# Swapping side chains on a nanobody against a PTS EIIA domain

The surface our binder covers is a patch of beta strands and neighbouring loops, mixing hydrophobic side chains with histidines and a few charges. It belongs to the PTS EIIA type-1 domain-containing protein of Buchananella hordeovulneris. All structures and binding outcomes here come from computation, and none is a laboratory measurement.

Target: MSLRLSSPLSGTIVALPEVPDAAFADELLGPTLAIAPSPGEHAVRAPCAGRVFKLHPHAFVLATADRLVLVHLGIDTLHLRGEGFTLHVAADDAVSAGQLLVTWDTAVARTRGLSPLTPVVALDGSKLRRKAKPGQVVQTGDLLAIWP

Starting nanobody: QVQLVESGGGLVQAGGSLRLSCAASGRTSSLKIMGWFRQAQGKEREFVATIILEIDLPYYTNSVKGRFTISRDDATNTVYLQMNSLKPEDTAIYYCAAGRYVDVKEIYRPGEYDYWGQGTQVTVSS

In silico complex, binder last:
């Protein structure tokens, strides 16, 4: 069954070479789209329904069936040690598509000189049918891709 | 610039358990992946388990799934391998490995890891 992935936040789709981390830019964790979030604070929402498999202030992994979807909020943002992030769920929670998971003040990352670019990754996937393209403006909930 | 120190190896009867530890020191902020390989006498070094550090996401070779658990302690830069239901074929030198780069399709290859420990012997008697 195919899985529809929606944008977890509002922003602009960027080309992967713009992401300053080779693991994301070269799709080494799986097929990837990256979003440059609009300025300010975001209500980051689940790109799909699932179970919260891994949860950190700066990143989460949702499990649905045999698939894992990673949303990584910014680059190297683990070094913020949670500053700028507020969690609204816990590990192992069941979540619906569009459910609020994290409130993220992107200004904190930017002030610290960290990129706010946000990869959405089909972990260990073989292909992803991308529906949003570099340069495209997206709102939270807009369709990004279909993982067949 | 990263040193890896393993501990926890030893002799155990089949069906038993061991927990291996690998402490990383030095420039650990550059690390993306840490894991375990093993080498039985007369065989090539083979992948056991690894964890993508930033997202705490584990991967395992098929022969250890359900028996071994890899985990980490963020505060101490230490990775653990809990080895349950040990079998004689698990007998090997176990090496901790760490890399500054991660490619999930290549995590099983020793060449993808930049730093290695000295190894710790695990012997499982029948």
């Amino acid at each position: 069954m195919s899985l529809r992935l929606s944008s977890p936040l509002s922003g602009t789709i960027v080309a992967l070479p713009e992401v300053p981390d080779a693991a994301f830019a070269d799709e080494l964790l799986g097929p990837t789209l990256a979003i440059a979030p609009s300025p300010g604070e975001h209500a980051v929402r689940a790109p799909c329904a699932g179970r919260v498999f891994k949860l950190h202030p700066h990143a989460f992994v949702l499990a649905t069936a045999d698939r894992l979807v990673l949303v990584h909020l910014g680059i190297d943002t683990l070094h913020l040690r949670g500053e700028g992030f507020t969690l609204h769920v816990a590990a192992d929670d069941a979540v619906s598509a569009g459910q609020l998971l994290v409130t993220w003040d992107t200004a904190v990352a930017r002030t610290r000189g960290l990129s706010p670019l946000t990869p959405v990754v089909a972990l260990d996937g073989s292909k992803l049918r991308r529906k949003a393209k570099p340069g495209q403006v997206v709102q939270t909930g807009d369709l990004l891709a279909i993982w067949p | 610039q990263v040193q890896l120190v393993e501990s926890g190896g030893g002799l155990v009867q089949a069906g038993g358990s061991l927990r291996l530890s690998c402490a990383a020191s030095g420039r650990t902020s550059s690390l993306k992946i840490m894991g375990w390989f093993r080498q039985a006498q007369g065989k090539e070094r083979e992948f056991v388990a690894t964890i993508i550090l930033e997202i705490d996401l584990p991967y395992y070779t098929n022969s250890v799934k359900g028996r071994f658990t890899i985990s980490r302690d963020d505060a101490t830069n230490t990775v653990y391998l809990q080895m349950n239901s040990l079998k004689p074929e698990d007998t090997a030198i176990y090496y901790c490995a760490a890399g500054r780069y991660v490619d999930v399709k290549e995590i099983y290859r020793p060449g993808e890891y930049d730093y290695w420990g000295q190894g710790t012997q695990v012997t499982v008697s029948s």

Numbering is sequential along each chain, with no antibody scheme. The binder's CDR2 lies against target strand residues, including Phe53, Lys54, Leu70 and His72, while its CDR3 meets the target loop carrying Leu28 and Leu29. Each mutant is built on, and compared with, the best design so far, called the parent sequence.

## 1. P58F + D103S

The binder's Pro58, in CDR2, rests against target Lys54, and Asp103, in CDR3, against target Leu28. This mutant is predicted to bind worse than the parent sequence. Both new side chains only graze those partners. Binder Asp56 also loses its salt bridge to Lys54, and binder Leu57 its contact with target Leu123, suggesting a generally looser fit.

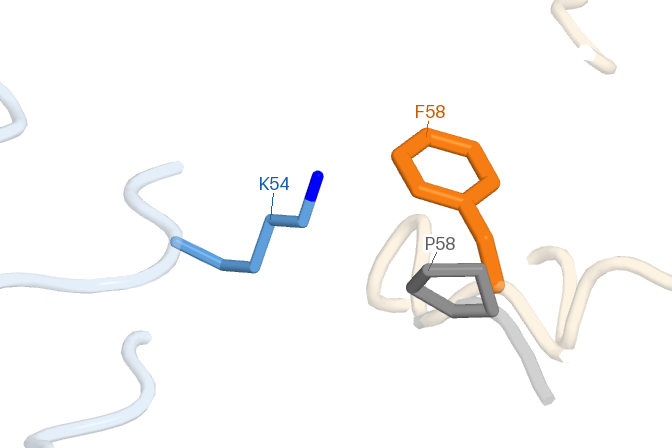
P58F beside target Lys54, with the old side chain gray, the new one orange and target residues blue. These views use one predicted model apiece and draw its polar contacts as dashes; only those that persist from model to model count as bonds in the text.

## 2. E54S + V102F

Binder Glu54 hydrogen-bonds to target His58 and His72 and leans on His72 and Leu78, but sits near the like charge of Asp21. Binder Val102 touches target Leu29. With these swaps, predicted binding comes out weaker. Ser54 keeps only the backbone bond to His58, Phe102 still meets Leu29, and the binder's Asp56 salt bridge disappears. Serine may be too short to engage His72.

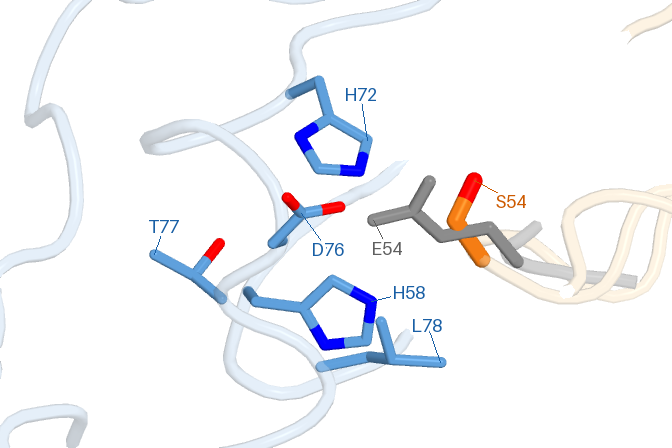
E54S with target His58, His72 and Leu78.

## 3. L57F + V102F

Binder Leu57 nestles against target Phe53 and Leu123, and Val102 against target Leu29. Predicted affinity drops sharply, and the mutant has no reliable placement on the target. Since Phe102 allowed docking in mutant 2, suspicion falls on Phe57, whose ring may not fit where leucine does.

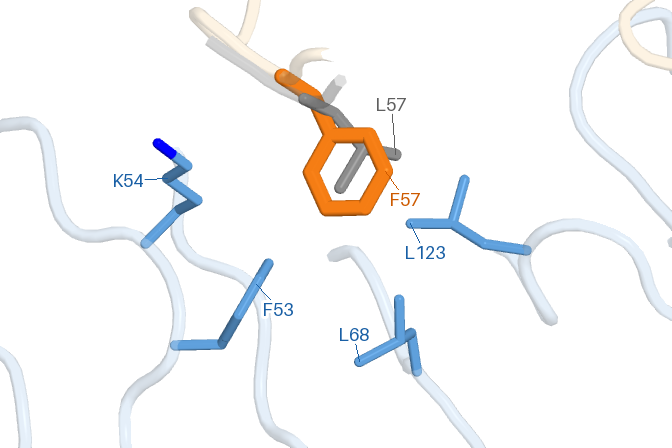
L57F with target Phe53, Lys54, Leu68 and Leu123.

## 4. V102Y + D103G

These CDR3 neighbours, Val102 and Asp103, touch target Leu29 and Leu28 respectively. The mutant is expected to bind worse than the parent sequence. Tyr102 reaches target Ala23 as well as Leu29, but Gly103 hardly meets Leu28, and the binder's Asp56 salt bridge is lost. Glycine's missing side chain and added flexibility may outweigh the tyrosine's reach.

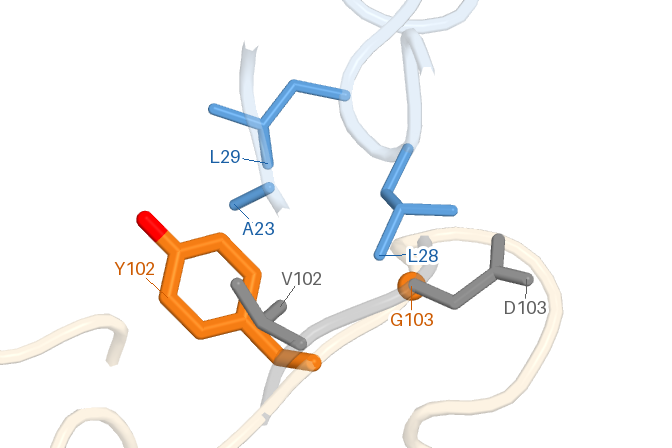
V102Y + D103G with target Ala23, Leu28 and Leu29.

## 5. L57G + Y101G

Binder Leu57 contacts target Phe53 and Leu123, while Tyr101 lies against target Leu28. With glycine at both positions, computed binding comes out far weaker, and no dependable bound arrangement emerges. Stripping hydrophobic surface from both loops is a plausible cause, though we cannot divide the blame.

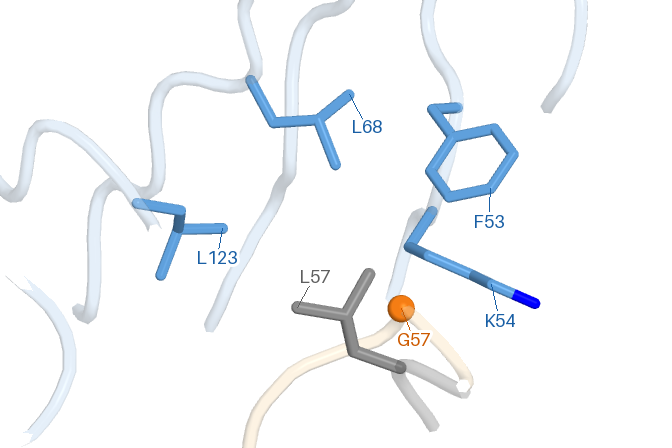
L57G laid onto the parent's pose, with target Phe53, Lys54, Leu68 and Leu123.

## 6. L57W + Y101A

Here Leu57, beside target Phe53 and Leu123, grows, while Tyr101, beside target Leu28, shrinks. Predicted affinity falls steeply, leaving the docking uncertain. Larger and smaller replacements at 57 have now fared alike, suggesting that leucine's size suits the site, although each came with a second swap.

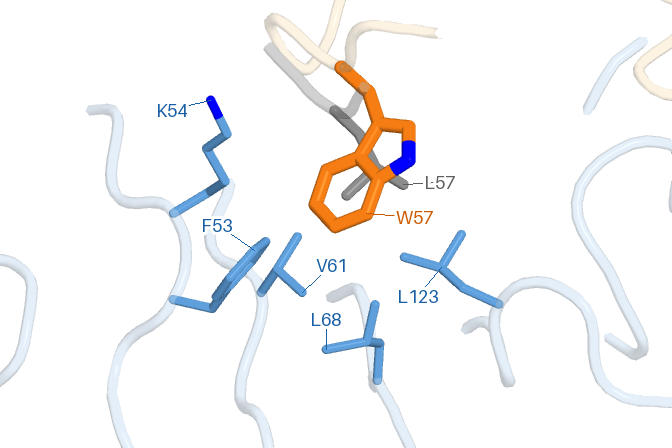
L57W with target Phe53, Val61, Leu68 and Leu123.

## 7. I55V + K105T

The binder's Ile55, in CDR2, sits on target Leu70, and Lys105, in CDR3, just brushes target Leu28. This mutant is predicted to bind much worse, with no trustworthy pose. Valine is only one carbon smaller than isoleucine, so either that contact needs a close fit or Lys105 matters in a way its contacts do not reveal.

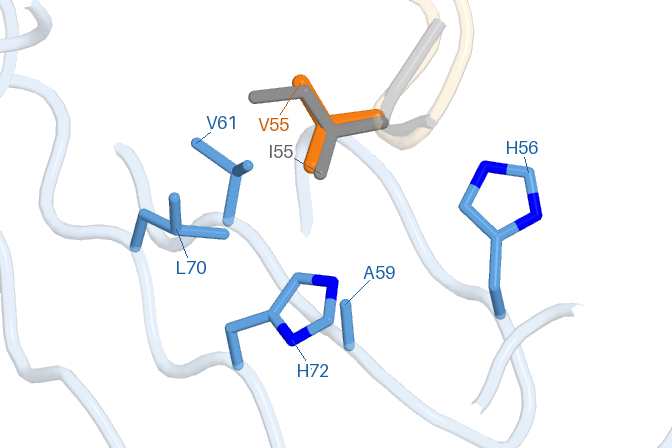
I55V laid onto the parent's pose, with target His56, Leu70 and His72.

## 8. D103L + V104Y

Binder Asp103 touches target Leu28. Binder Val104 forms a backbone-to-backbone hydrogen bond with Leu28 and contacts target Leu29 and Asp124. With both swapped, modelled binding comes out far weaker, and the complex is poorly defined. A tyrosine could crowd that backbone pairing, but Leu103 may equally be responsible.

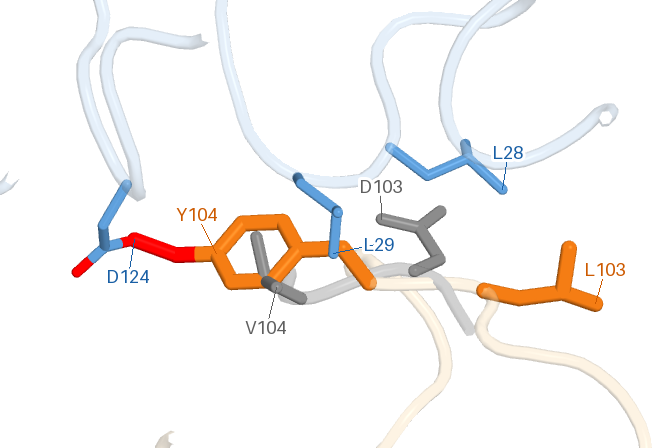
D103L + V104Y with target Leu28, Leu29 and Asp124.

## 9. I55S + K105R

Ile55 covers target Leu70, while Lys105 makes only glancing contact with target Leu28. Predicted affinity is sharply down, and the binder finds no convincing position. Arginine preserves the charge at 105, so the likelier cause is a small polar serine replacing the hydrophobic contact at 55.

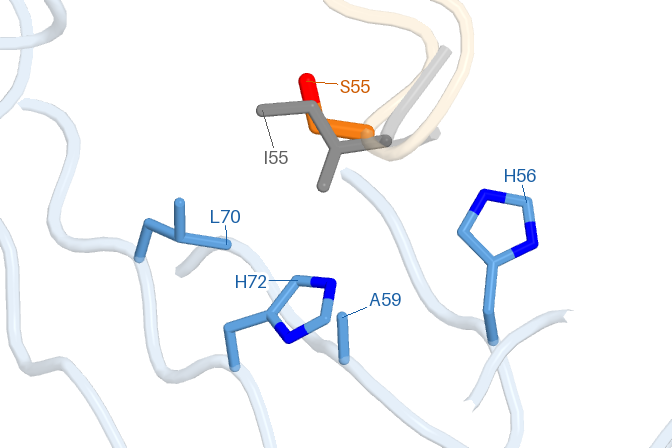
I55S laid onto the parent's pose, with target His56, Leu70 and His72.

## 10. I52L + D56F

In CDR2, Ile52 grazes target Leu29, and Asp56 holds target Lys54 through a backbone hydrogen bond and a salt bridge. The mutant is predicted to bind worse. Leu52 remains marginal, while Phe56 keeps the backbone bond and lies against target His56. That ring contact may not repay the lost charge pair, though Leu52 could also contribute.

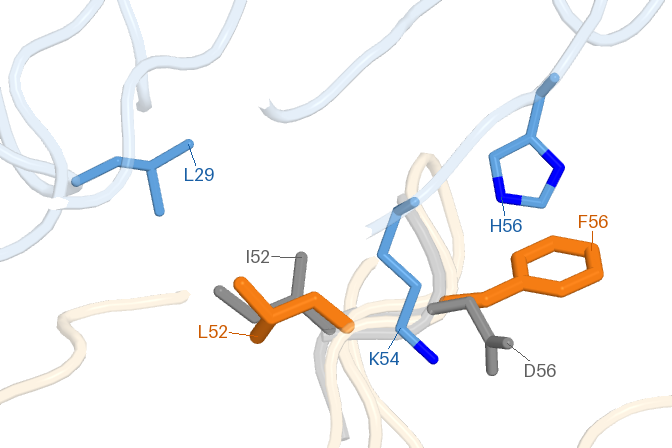
I52L + D56F with target Leu29, Lys54 and His56.

## 11. I52T + I55Q

Binder Ile52 lightly touches target Leu29, and Ile55 rests on target Leu70. With both made polar, predicted binding comes out far weaker, without a credible docking. Glutamine has length but is a poor partner for leucine, consistent with position 55 needing both hydrophobicity and the proper shape.

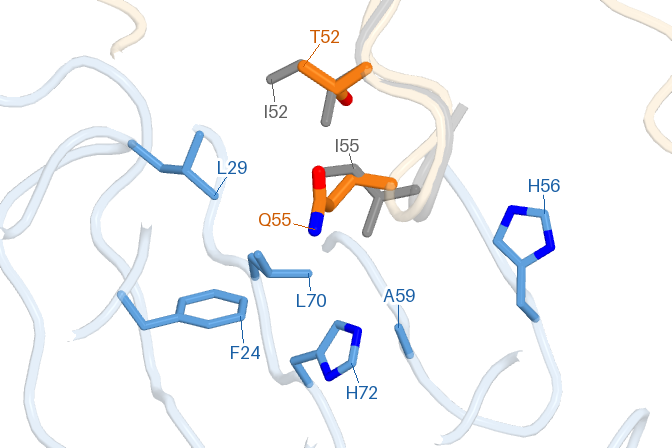
I52T + I55Q laid onto the parent's pose, with target Leu29, His56, Leu70 and His72.

## 12. D103N

Binder Asp103 lies against target Leu28, and this swap removes its charge while preserving its shape. Predicted affinity stays about level, so the parent sequence is retained. Asn103 keeps the Leu28 contact, although binder Leu57 loses touch with target Leu123. The charge at 103 appears dispensable.

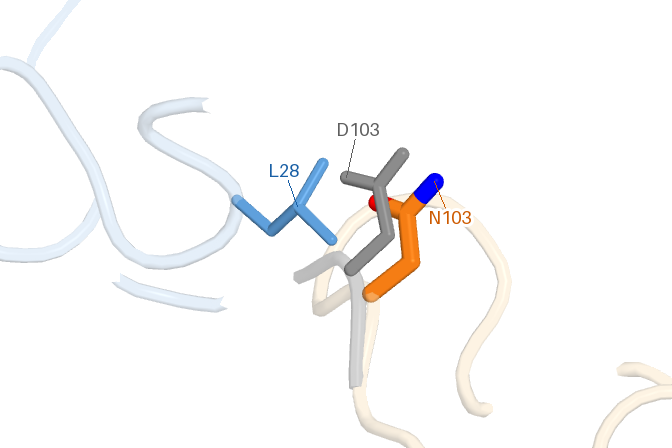
D103N with target Leu28.

## 13. V102Y + D103L

Binder Val102 and Asp103 contact target Leu29 and Leu28. This mutant is expected to bind much worse, and its placement is unresolved. Mutant 4 also carries Tyr102 and still docks, so the further decline points to leucine at 103. Even beside a target leucine, a greasy side chain need not help, perhaps because the loop prefers a compact polar one.

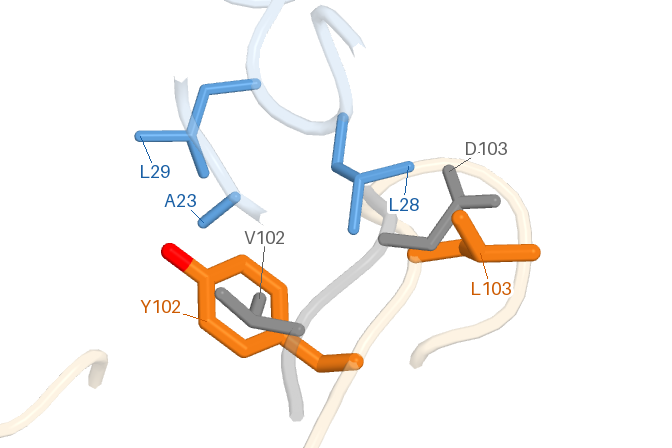
V102Y + D103L with target Ala23, Leu28 and Leu29.

## 14. V104T

Binder Val104 pairs its backbone with target Leu28 and touches Leu29 and Asp124. With threonine here, predicted binding comes out stronger, and this mutant becomes the parent sequence.

Thr104 keeps the backbone pairing and the Leu29 contact, and adds hydrogen bonds to the Leu28 backbone and to Asp124. Binder Tyr59 now also touches and hydrogen-bonds to Asp124. Threonine has valine's branched shape with a hydroxyl replacing a methyl, so it probably satisfies nearby polar groups without disturbing the fit.

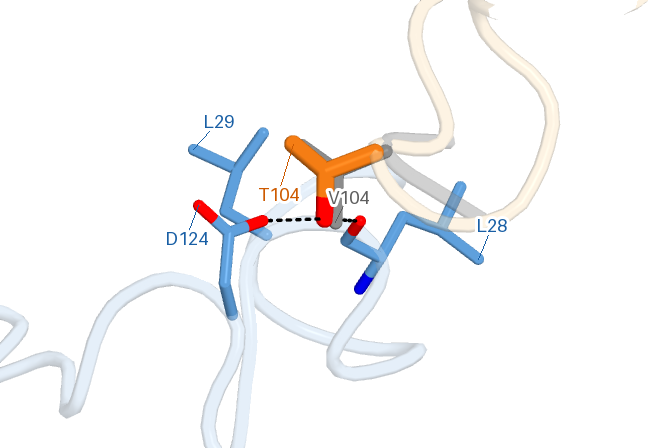
V104T with target Leu28, Leu29 and Asp124.

## 15. I55S + D56S

In the new parent sequence, Ile55 sits on target Leu70, while Asp56 bonds through the backbone to target Lys54 and leans on His56. Predicted affinity plunges, and no stable placement is found. Even with Thr104 present, losing Ile55 again accompanies a collapse, though Ser56 may share the blame.

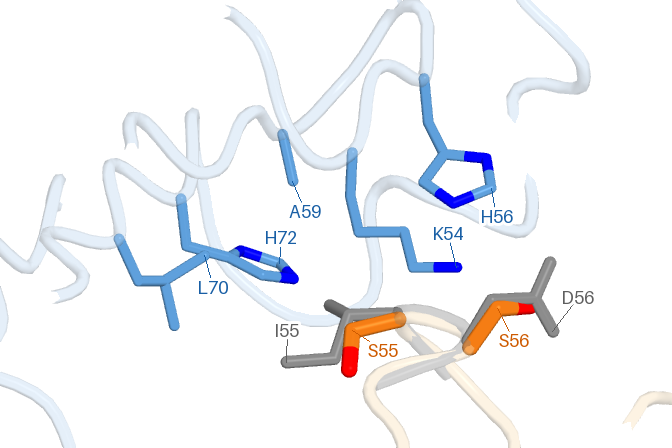
I55S + D56S laid onto the parent's pose, with target Lys54, His56, Leu70 and His72.

## 16. E54D + Y101L

Binder Glu54 hydrogen-bonds to target His72, touches His72 and Leu78, and remains close to negatively charged Asp21. Binder Tyr101 has no consistent target contact in this parent. The mutant is predicted to bind much better and becomes the parent sequence.

Asp54 gives up Leu78 but hydrogen-bonds to both His58 and His72, with a backbone bond to His58 too, and the close approach to Asp21 is gone. Leu101 settles against target Leu28. A better-placed carboxylate and a restored hydrophobic contact could both help, and neither swap is tested alone.

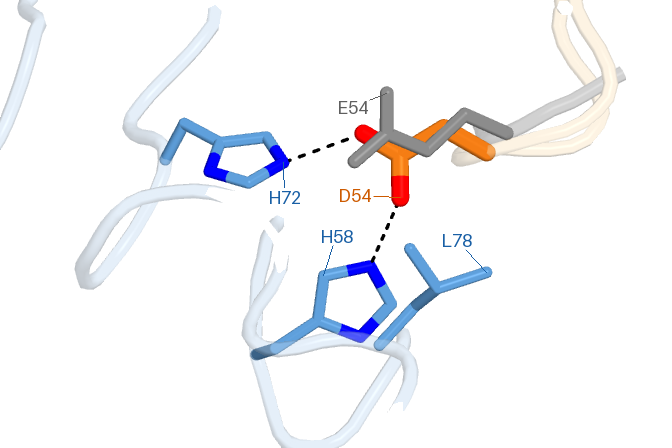
E54D with target His58, His72 and Leu78.

## 17. D103N + E112L

Binder Asp103 touches target Leu28, while Glu112, further along CDR3, has no lasting target contact. With these swaps, computed binding comes out stronger, and both are carried into the parent sequence. Asn103 still touches Leu28 and Leu112 makes no regular contact, so the contacts do not explain the gain. D103N alone was neutral on an earlier parent, which hints at an indirect role for Leu112 without establishing one.

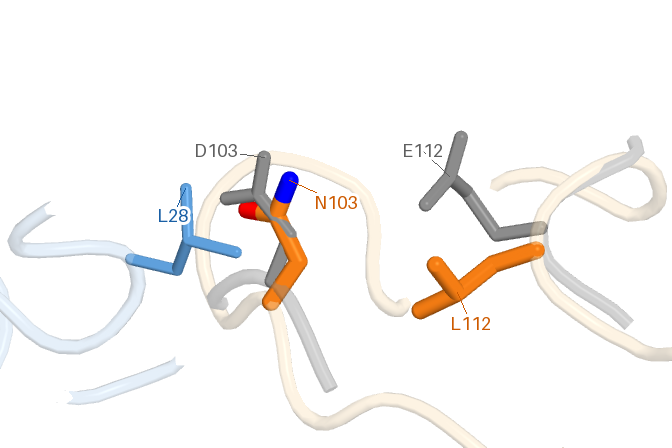
D103N + E112L with target Leu28.

## 18. D56Q + L101F

Binder Asp56 has a backbone bond to target Lys54 and rests on His56, while Leu101 contacts target Leu28. Predicted affinity is about unchanged, and the parent sequence stays. Gln56 preserves both interactions, but Phe101 has no persistent contact. In this background, neither the charge at 56 nor the contact at 101 seems essential, unless the swaps offset each other.

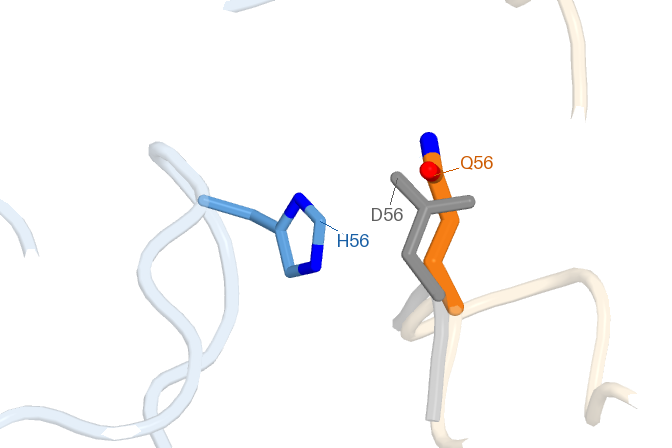
D56Q with target His56.

## What this target wants from a binder

The best design is mutant 17, carrying E54D + Y101L + D103N + V104T + E112L. It is predicted to bind far better than the start, with a confidently modelled interface.

Final nanobody: QVQLVESGGGLVQAGGSLRLSCAASGRTSSLKIMGWFRQAQGKEREFVATIILDIDLPYYTNSVKGRFTISRDDATNTVYLQMNSLKPEDTAIYYCAAGRLVNTKEIYRPGLYDYWGQGTQVTVSS

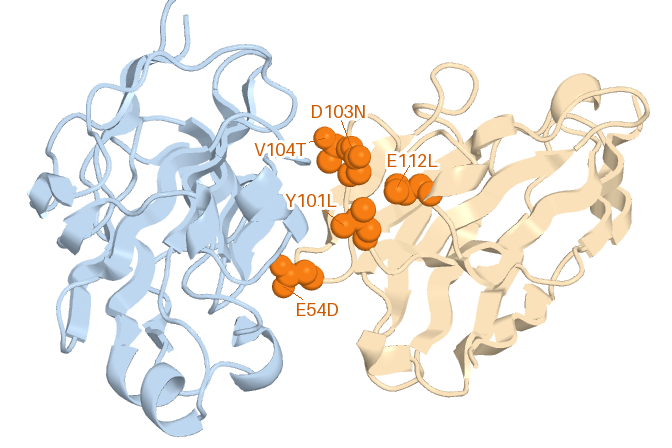
The final complex, with the target pale blue, the binder pale orange and side chains that differ from the start as orange spheres.

In CDR2, the predictions favor aliphatic side chains of closely matched size: Ile55 on target Leu70 and Leu57 on target Phe53. Every mutant that changes either loses its pose, though always with a second swap present. Beside them, they favor a short carboxylate at 54 between target His58 and His72. Position 56 appears more tolerant, keeping its backbone bond to target Lys54 with aspartate, glutamine or phenylalanine.

In CDR3, the predictions favor Leu101 and a compact polar residue at 103 against target Leu28, with Val102 against Leu29. The clearest single lesson is threonine at 104, whose hydroxyl can reach the Leu28 backbone and target Asp124. Binder Tyr59 also bonds to Asp124, and Lys32 in CDR1 now pairs with target Asp76 instead of Asp21.

The predictions argue against shrinking Ile55 or making it polar, putting glycine or aromatic rings at 57, and placing leucine at 103. Aromatic rings at 102 appear only in mutants predicted to bind worse. Overall, they favor preserving the hydrophobic fit and making small changes that give the target's polar groups a hydrogen-bond partner.